# Side-chain swaps in a minibinder against a PqqD family chaperone

The target is a PqqD family peptide modification chaperone from Cyanophyceae.

Target sequence: MSVLKAAPAITVDSTVVCIGNQVSSSLEDGAVLLDLDSGVYYGLNSIGFYIWTLMKSPIRIGHLLSCLLEDYEVDPQVCEQEVLDLARSLASEGLIQVVTEACP

Starting binder sequence: DLIKIKKFKMEADDDDDENPNINIDDLIDYIMEHLKEEYGISEEDEEKIKKIIKKIYSQMKDQLREKFGNIKKIQKFFLPIIEFI

Predicted complex (target, then binder):
């Protein structure tokens, strides 16, 4: 079945938030995330889980990047690319959505 | 890679009605016996793995019991996570 899915145009100006019904557990070296609707689960490293926790409330990607660069010694260009890649993957899995801000 | 995410999925199985009320200590013993048989694990690794199992189970136990329903399926849930970490 061909579905009209607009690939989410996720950029640094996009605001995202997690959706659906998941449970998670934080570990020393990473985390696990269980999607209760599908039964699919994910392993994340520590920075991946940090990003996920920030997405539990609506967050602009640019703000998320600022949080990461403050807390981690990483190349900003690599960080931006990997965060955008993660957000696109999570959106394609149905775990986050892009929200349209009605208020500037 | 800076950000790591790995997707796992549980294969659908007929329920094995061995023990739907899973005690955490029994679950730990079951997983650890498997790991000791398949891998040589140190005493330090044992404590680490037990902490991981306890942490995850304490936060997800109702969901795991409802979703998987038996100790063998719950073991299959934990094993890839332990290997990923």
């Amino acid at each position: 079945m061909s579905v009209l899915k607009a690939a989410p145009a996720i950029t640094v100006d996009s605001t995202v938030v997690c959706i659906g019904n998941q449970v998670s557990s934080s570990l020393e070296d990473g985390a696990v995330l269980l999607d209760l609707d599908s039964g699919v689960y994910y392993g994340l490293n520590s920075i991946g889980f940090y990003i996920w926790t920030l997405m539990k409330s609506p967050i602009r990607i640019g703000h998320l990047l600022s949080c990461l660069l403050e807390d981690y010694e990483v190349d900003p260009q690599v960080c931006e690319q990997e965060v955008l890649d993660l957000a696109r993957s999570l959106a394609s899995e149905g775990l986050i959505q892009v929200v349209t801000e009605a208020c500037p | 890679d800076l950000i790591k995410i790995k997707k796992f999925k549980m294969e659908a199985d007929d329920d094995d009605d061995e023990n739907p009320n899973i005690n955490i200590d029994d679950l730990i013993d079951y997983i650890m016996e498997h790991l000791k048989e398949e891998y040589g694990i140190s005493e330090e690794d044992e404590e680490k793995i037990k902490k991981i199992i306890k942490k995850i189970y304490s936060q997800m136990k109702d969901q795991l019991r409802e979703k998987f329903g038996n100790i063998k399926k719950i073991q299959k849930f934990f094993l890839p996570i332990i290997e990923f970490i």

All structures and binding effects described here are computed predictions, not laboratory measurements.

## Step 1: L2W/F8V/Q59H

Binder L2 lies in a loop against target I47, V74 and C79. On the binder's strand, F8 touches target Y41 and Y42, while Q59 in helix 2 hydrogen-bonds to target S25. By prediction, the three swaps severely compromise binding.

No reliable pose emerges. Tryptophan may crowd its site and valine may give up aromatic packing, but the effects cannot be separated. The starting sequence remains the working design.

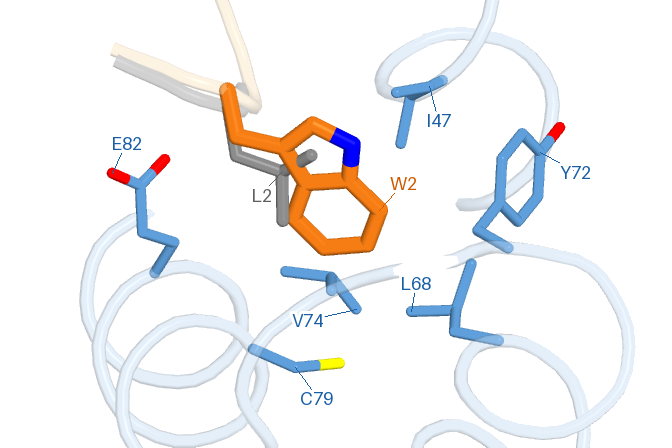
L2W beside target I47, Y72, V74 and C79, with the old side chain gray, the new one orange and target residues blue. The close-ups each come from a single predicted structure, whose polar contacts are dashed; the text counts only contacts that most of the models share.

## Step 2: K6Q/I85L

Binder K6, on the strand, pairs its backbone with target G43, and the binder's terminal I85 touches target L27. In the model, the swaps leave binding about as it was, and neither is kept.

Both contacts persist. A backbone hydrogen bond does not require lysine, and leucine probably offers much the same nonpolar surface as isoleucine.

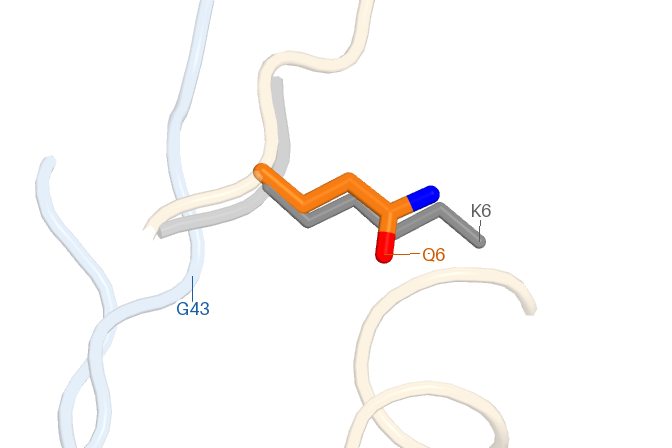
K6Q beside target G43.

## Step 3: L2V/Q63R

Binder L2 meets target I47, V74 and C79, and Q63 in binder helix 3 rests on target V23 and L36. With these swaps the predicted complex weakens, so they are dropped.

R63 retains its neighbors. V2 touches target V74 and E82 but no longer reaches I47 or C79, and binder K55 leaves target L27. Valine may be too short for this hydrophobic patch, although it is not tested alone.

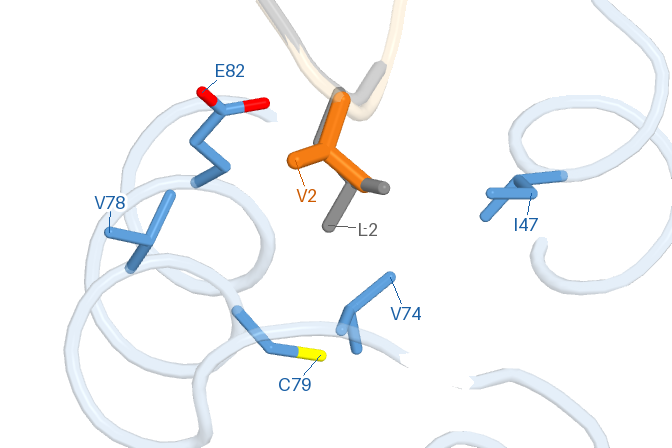
L2V near target I47, V74, C79 and E82.

## Step 4: K6Q/M10P/K48R

Binder K6 pairs with target G43, loop residue M10 grazes target G39 and Y41, and K48 in helix 2 forms a salt bridge with target D29. The computed hold on the target is neither tighter nor looser, and the working design stands.

Q6 preserves the backbone bond and R48 the salt bridge, as expected of another cation. P10 settles against target G39 without an evident net benefit.

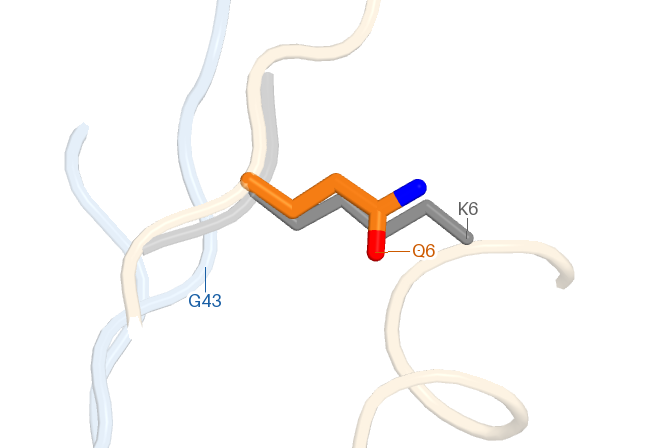
K6Q next to target G43.

## Step 5: M60K

Binder M60, in the loop after helix 2, lies across target V23, S24, S25, V32 and L34. After the swap, the binder is predicted to suffer a large loss of affinity. Methionine stays.

The variant cannot be placed with confidence. The likely reason is that lysine brings a charge onto a largely nonpolar strand surface, where it would shed water without gaining an acidic partner.

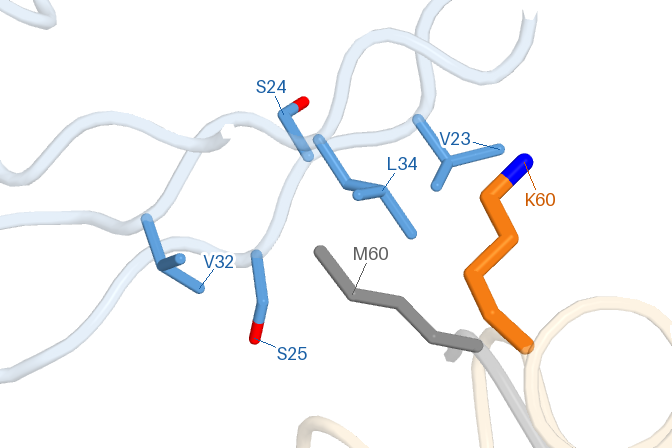
M60K, overlaid on the working design's pose, with target V23, S24, S25, V32 and L34.

## Step 6: L2T/K6L

Binder L2 covers the patch around target I47, and binder K6 bonds to the backbone of target G43. The modelled variant engages the target far less strongly than the working design and is discarded.

There is no dependable pose to inspect. Small, polar threonine plausibly suits the patch poorly, but K6L may also contribute.

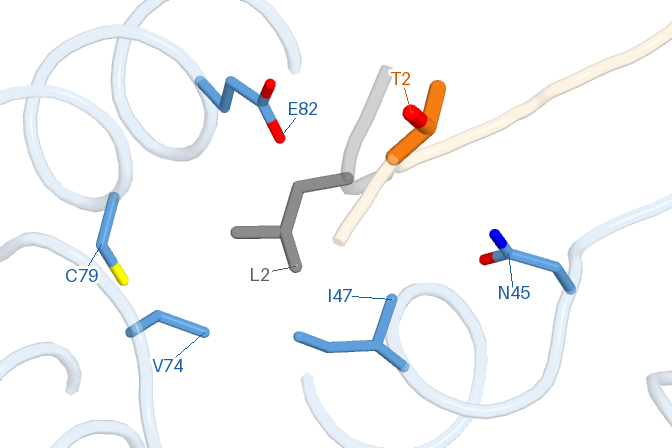
L2T with target N45, I47, V74, C79 and E82.

## Step 7: I5L/M10W/K55E

On the binder's strand, I5 nestles among target Y42, L44 and L86. Binder M10 skims target G39 and Y41, and K55 in helix 2 touches target L27 and bonds to the S26 backbone. The prediction has these swaps badly impairing binding, and none is retained.

The bound arrangement is uncertain. Altered branching at position 5, bulk at 10, or a negative charge near target E28 and D29 could each be responsible.

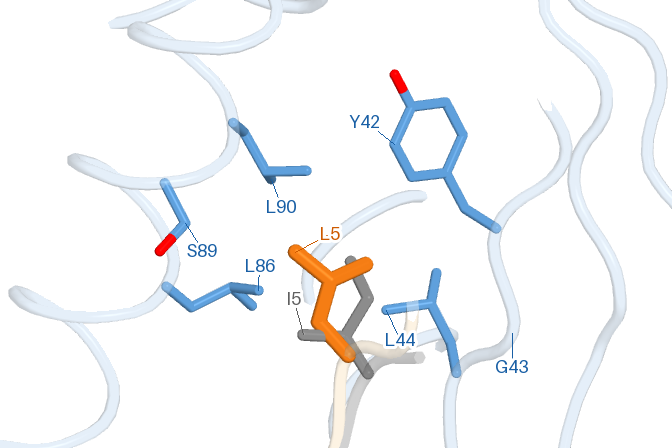
I5L among target Y42, L44, L86 and L90.

## Step 8: K6M/K67T/F84M

Binder K6 pairs with target G43, K67 in helix 3 bonds to the backbone of target L36, and F84 in helix 4 covers target G43 and L44. In the model, the binder ends up no better or worse at binding, so the working design is unchanged.

M6 keeps the backbone pairing, T67 loses its hydrogen bond, and M84 retains only target G43. Binder K55 leaves target L27, but binder F68 and P80 gain contact with target Y41, perhaps offsetting the losses.

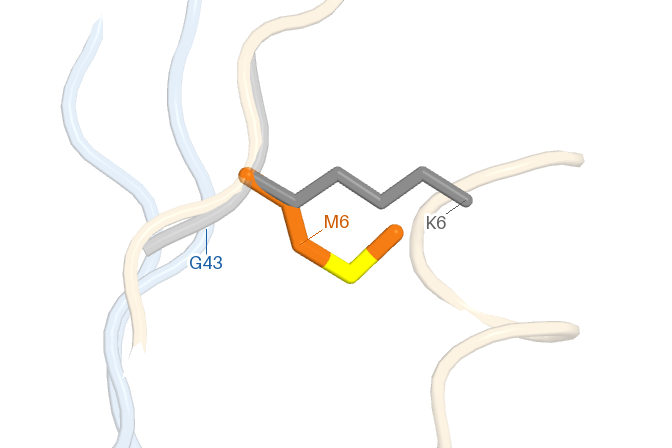
K6M beside target G43.

## Step 9: F77Y

Binder F77, in helix 4, leans on target Y41 and hydrogen-bonds to it through its own backbone. Owing to this swap, the predicted complex weakens sharply, and phenylalanine is retained.

No trustworthy pose results, though the only addition is a hydroxyl. That group may lack room or a hydrogen-bond partner near target V32 and L34.

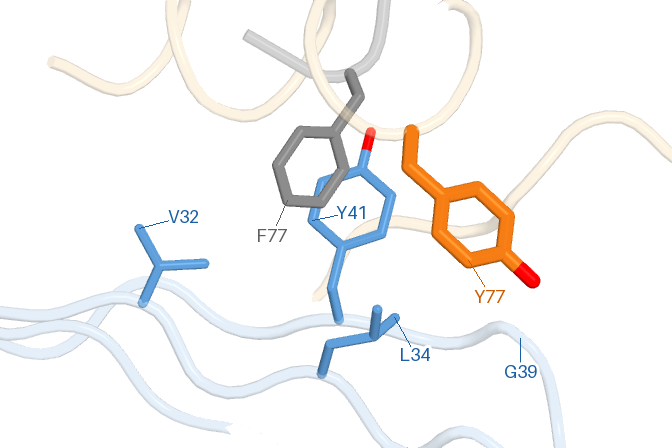
F77Y near target V32, L34, G39 and Y41.

## Step 10: Q59N/F84Q

Binder Q59 hydrogen-bonds to target S25, and binder F84 lies over target G43 and L44. The computed effect is a looser hold, and the pair is set aside.

N59 maintains the bond, whereas Q84 only brushes target G43. A new contact between binder K67 and target G39 does not appear to compensate. Since methionine at 84 is tolerated in step 8, the loss of nonpolar cover is a plausible cause.

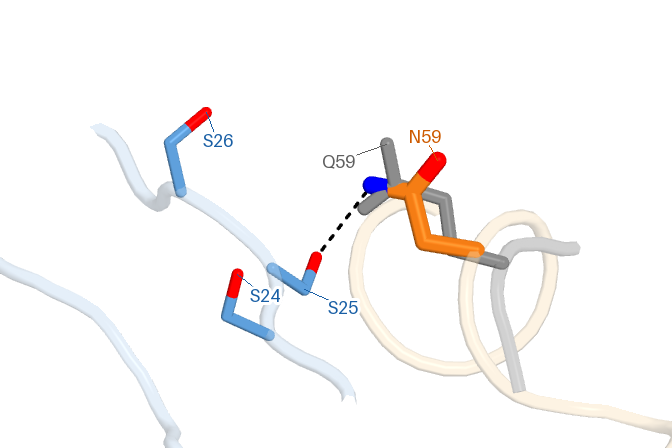
Q59N alongside target S24, S25 and S26.

## Step 11: D1S/K4N/I24K

In the binder's opening loop, D1 sits near the like charge of target E82, and K4 makes backbone hydrogen bonds with target N45. I24, in binder helix 1, has no lasting target contact. Predicted affinity is on a par with the working design, and the swaps are not adopted.

S1 only grazes target E82, N4 preserves the backbone bonds, and K24 stays off the interface. Binder P80 gains contact with target Y41. Any relief of charge repulsion yields no net gain in this combination.

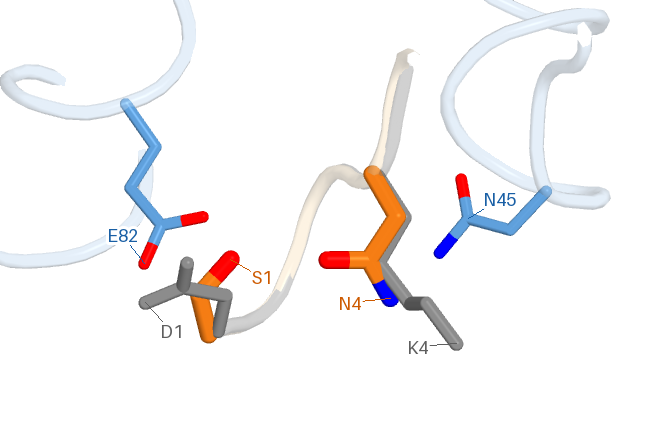
K4N and D1S with target N45 and E82.

## Step 12: L2F/Q59D/P80N

Binder L2 contacts target I47, V74 and C79, Q59 bonds to target S25, and P80 in helix 4 scarcely reaches target Y41. The modelled variant engages the target more strongly and becomes the working design.

F2 extends to target Y72, D59 keeps the bond to target S25, and N80 hydrogen-bonds to target Y41. Binder K67 now rests on target L36, and binder F68 on target L34 and Y41. Meanwhile binder F8, I56 and M60 lose touch with target Y42, S25 and L34, respectively. Broader packing or the new hydrogen bond could explain the gain, but no single swap can claim it.

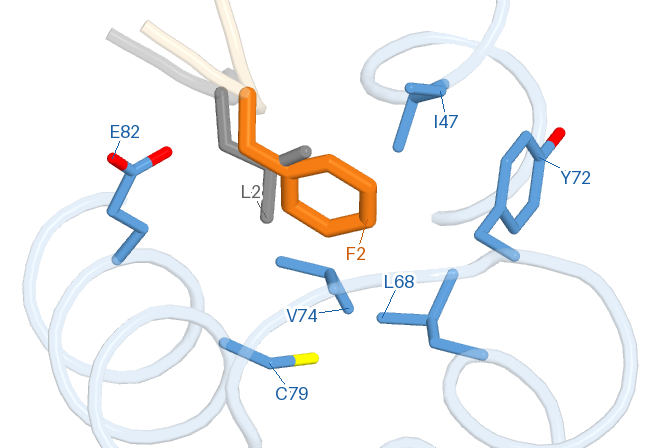
L2F among target I47, L68, Y72, V74 and C79.

## Step 13: K55R/I56K

In binder helix 2, K55 and I56 both touch target L27, and I56 also meets target V32. By prediction, the pair greatly compromises binding, so it is dropped.

R55 has no stable contact. K56 still touches target L27 and hydrogen-bonds to S25 and the S26 backbone, but leaves V32. Binder I52, D59 and M60 also lose some packing. The new polar bonds probably cannot repay the disruption of a hydrophobic cluster, though either swap may contribute.

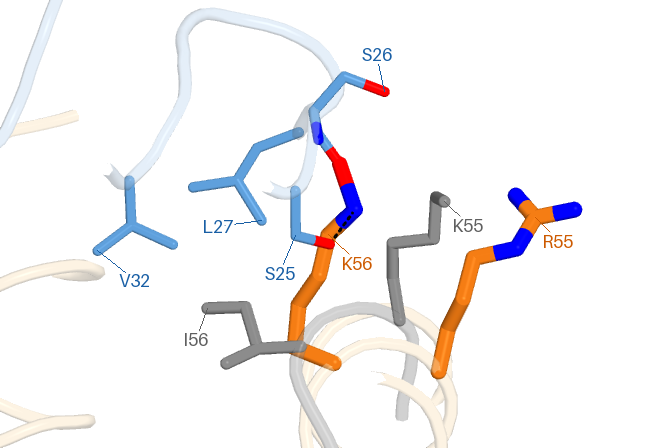
I56K and K55R facing target S25, S26, L27 and V32.

## Step 14: F2L/K4N/E37K

Binder F2 touches target I47, Y72, V74 and C79, K4 pairs with target N45, and E37 in helix 1 lies off the interface. In the model, the swaps leave binding essentially unchanged and are not carried forward.

L2 gives up target Y72, N4 keeps its bonds, and K37 finds no partner. Binder M10 gains contact with target G39. Leucine thus seems adequate at position 2, which cautions against crediting step 12 to phenylalanine alone.

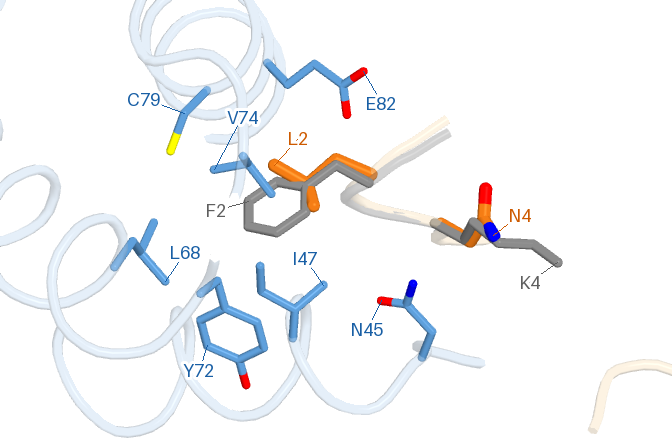
F2L and K4N with target N45, I47, Y72, V74 and C79.

## Step 15: K4N

Binder K4 rests against target N45 and bonds to it through the backbone. With this swap alone, the predicted complex is about as stable as before. K4 stays.

N4 reproduces the contacts, suggesting that recognition here depends mainly on the main chain.

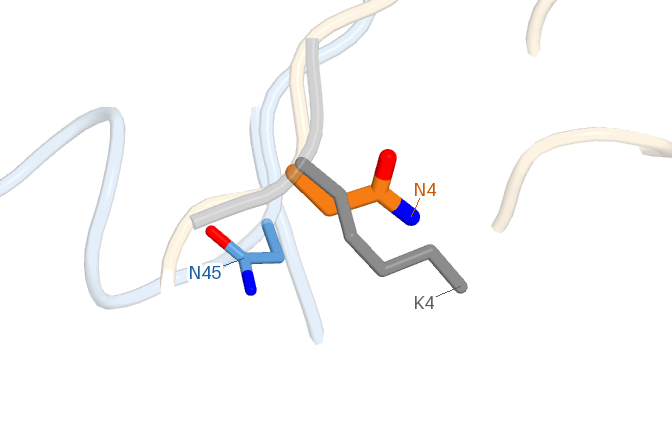
K4N beside target N45.

## Step 16: K6Y/F8V/K55R

Binder K6 and F8 pair with the backbones of target G43 and Y41, and binder K55 touches target L27. The computed hold is looser, and the working design stands.

Both pairings survive, V8 still touches target Y41, and R55 adds a bond to the target S26 backbone. Elsewhere, binder F2, F68 and I85 lose target C79, L34 and D29, respectively. These scattered losses suggest a shift in seating, but do not reveal which swap causes it.

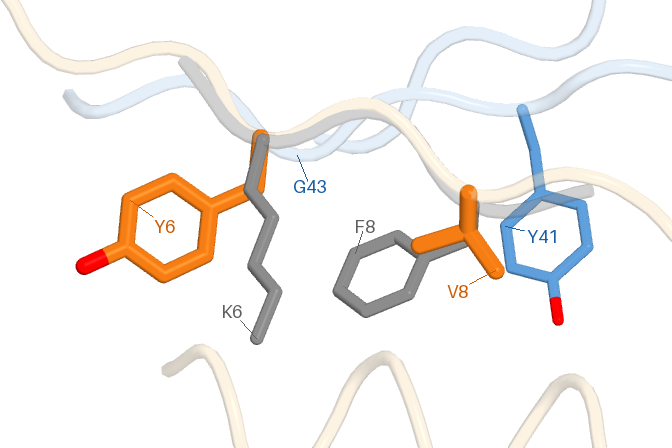
F8V and K6Y opposite target Y41 and G43.

## Step 17: D1S

Binder D1 holds its negative charge close to target E82. After the swap, the binder shows a predicted gain in affinity, and S1 joins the working design.

Serine hydrogen-bonds to target E82, which now also touches binder F2. Replacing repulsion with a hydrogen bond is the likely benefit. In step 11, with a different background and companion swaps, serine does not form this bond, so its value appears to depend on context.

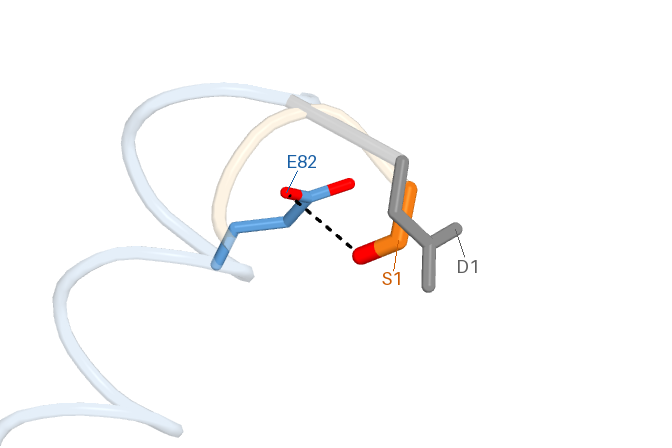
D1S beside target E82.

## Step 18: M10P/K51R

Binder M10 lightly touches target G39 and Y41, and K51 in binder helix 2 has no persistent partner. The modelled variant engages the target more strongly than the working design, and both swaps are kept.

P10 fits against target G39 and V40, while R51 forms a salt bridge with target E28. Proline may steady the loop, and arginine complements the acidic target loop. M10P brings no net gain in step 4, which hints at a role for the salt bridge, but neither swap is isolated.

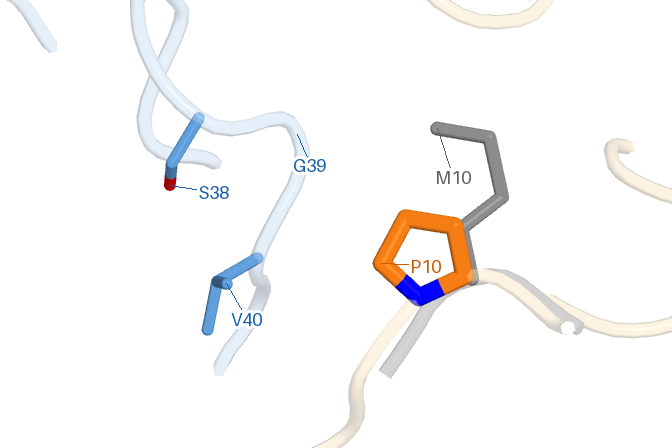
M10P near target S38, G39 and V40.

## Step 19: K72R

Binder K72, in helix 4, makes no sustained contact with the target. By prediction the swap is neutral, and it is not kept.

R72 likewise finds no partner, so exchanging one cation for another probably changes little.

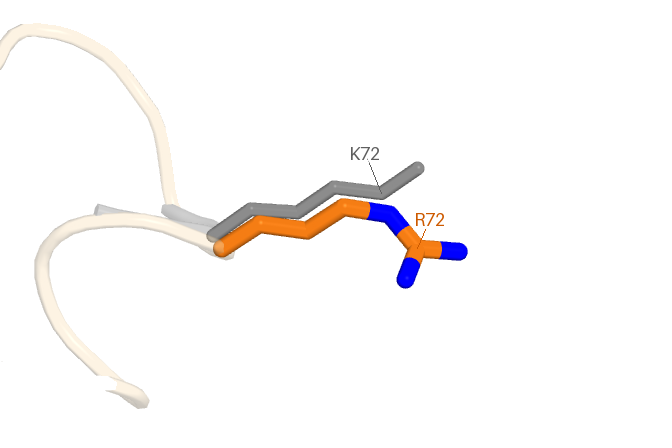
K72R on the binder, with no target residue close enough to be drawn.

## The resulting design

The best design overall is that of step 18, carrying D1S/L2F/M10P/K51R/Q59D/P80N. It is predicted to bind far better than the starting design, and its interface is modelled with confidence.

Final binder sequence: SFIKIKKFKPEADDDDDENPNINIDDLIDYIMEHLKEEYGISEEDEEKIKRIIKKIYSDMKDQLREKFGNIKKIQKFFLNIIEFI

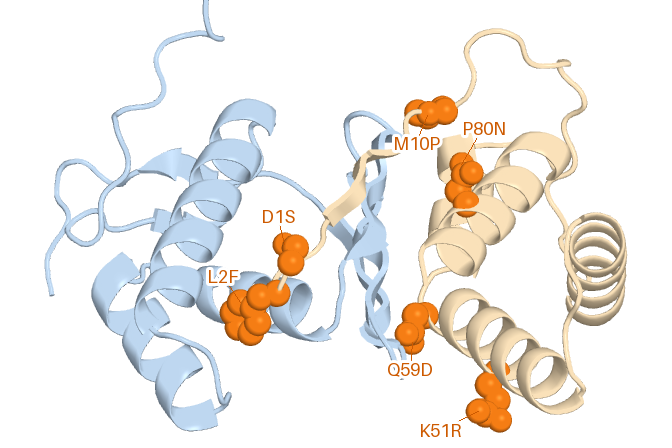
The whole final complex, with the target pale blue, the binder pale orange and side chains that differ from the start as orange spheres.

## What the target asks of a binder

The predictions favor an extended binder segment whose backbone at positions 4, 6 and 8 pairs with target N45, G43 and Y41. Positions 4 and 6 accept some side-chain variety. Around this pairing, binder I3 and I5 supply nonpolar contact with target L86, and position 2 favors leucine or phenylalanine against target I47, V74 and C79.

The target's strand surface, around V23, L27, V32 and Y41 to L44, favors hydrophobic cover from binder I56, M60, F77, I81 and F84. Polar groups fit where they have partners: binder S1 with target E82, D59 with target S25, and N80 with target Y41. Binder cations at 7, 48 and 51 meet target E93, D29 and E28, respectively.

The clearest predicted liabilities in the binder are lysine at 60, tyrosine at 77 and aspartate at 1. With less certainty, because they are tested only in combinations, the predictions also disfavor valine, threonine or tryptophan at 2, valine at 8, lysine at 56, glutamine at 84, and the replacements tried for I5 and K55.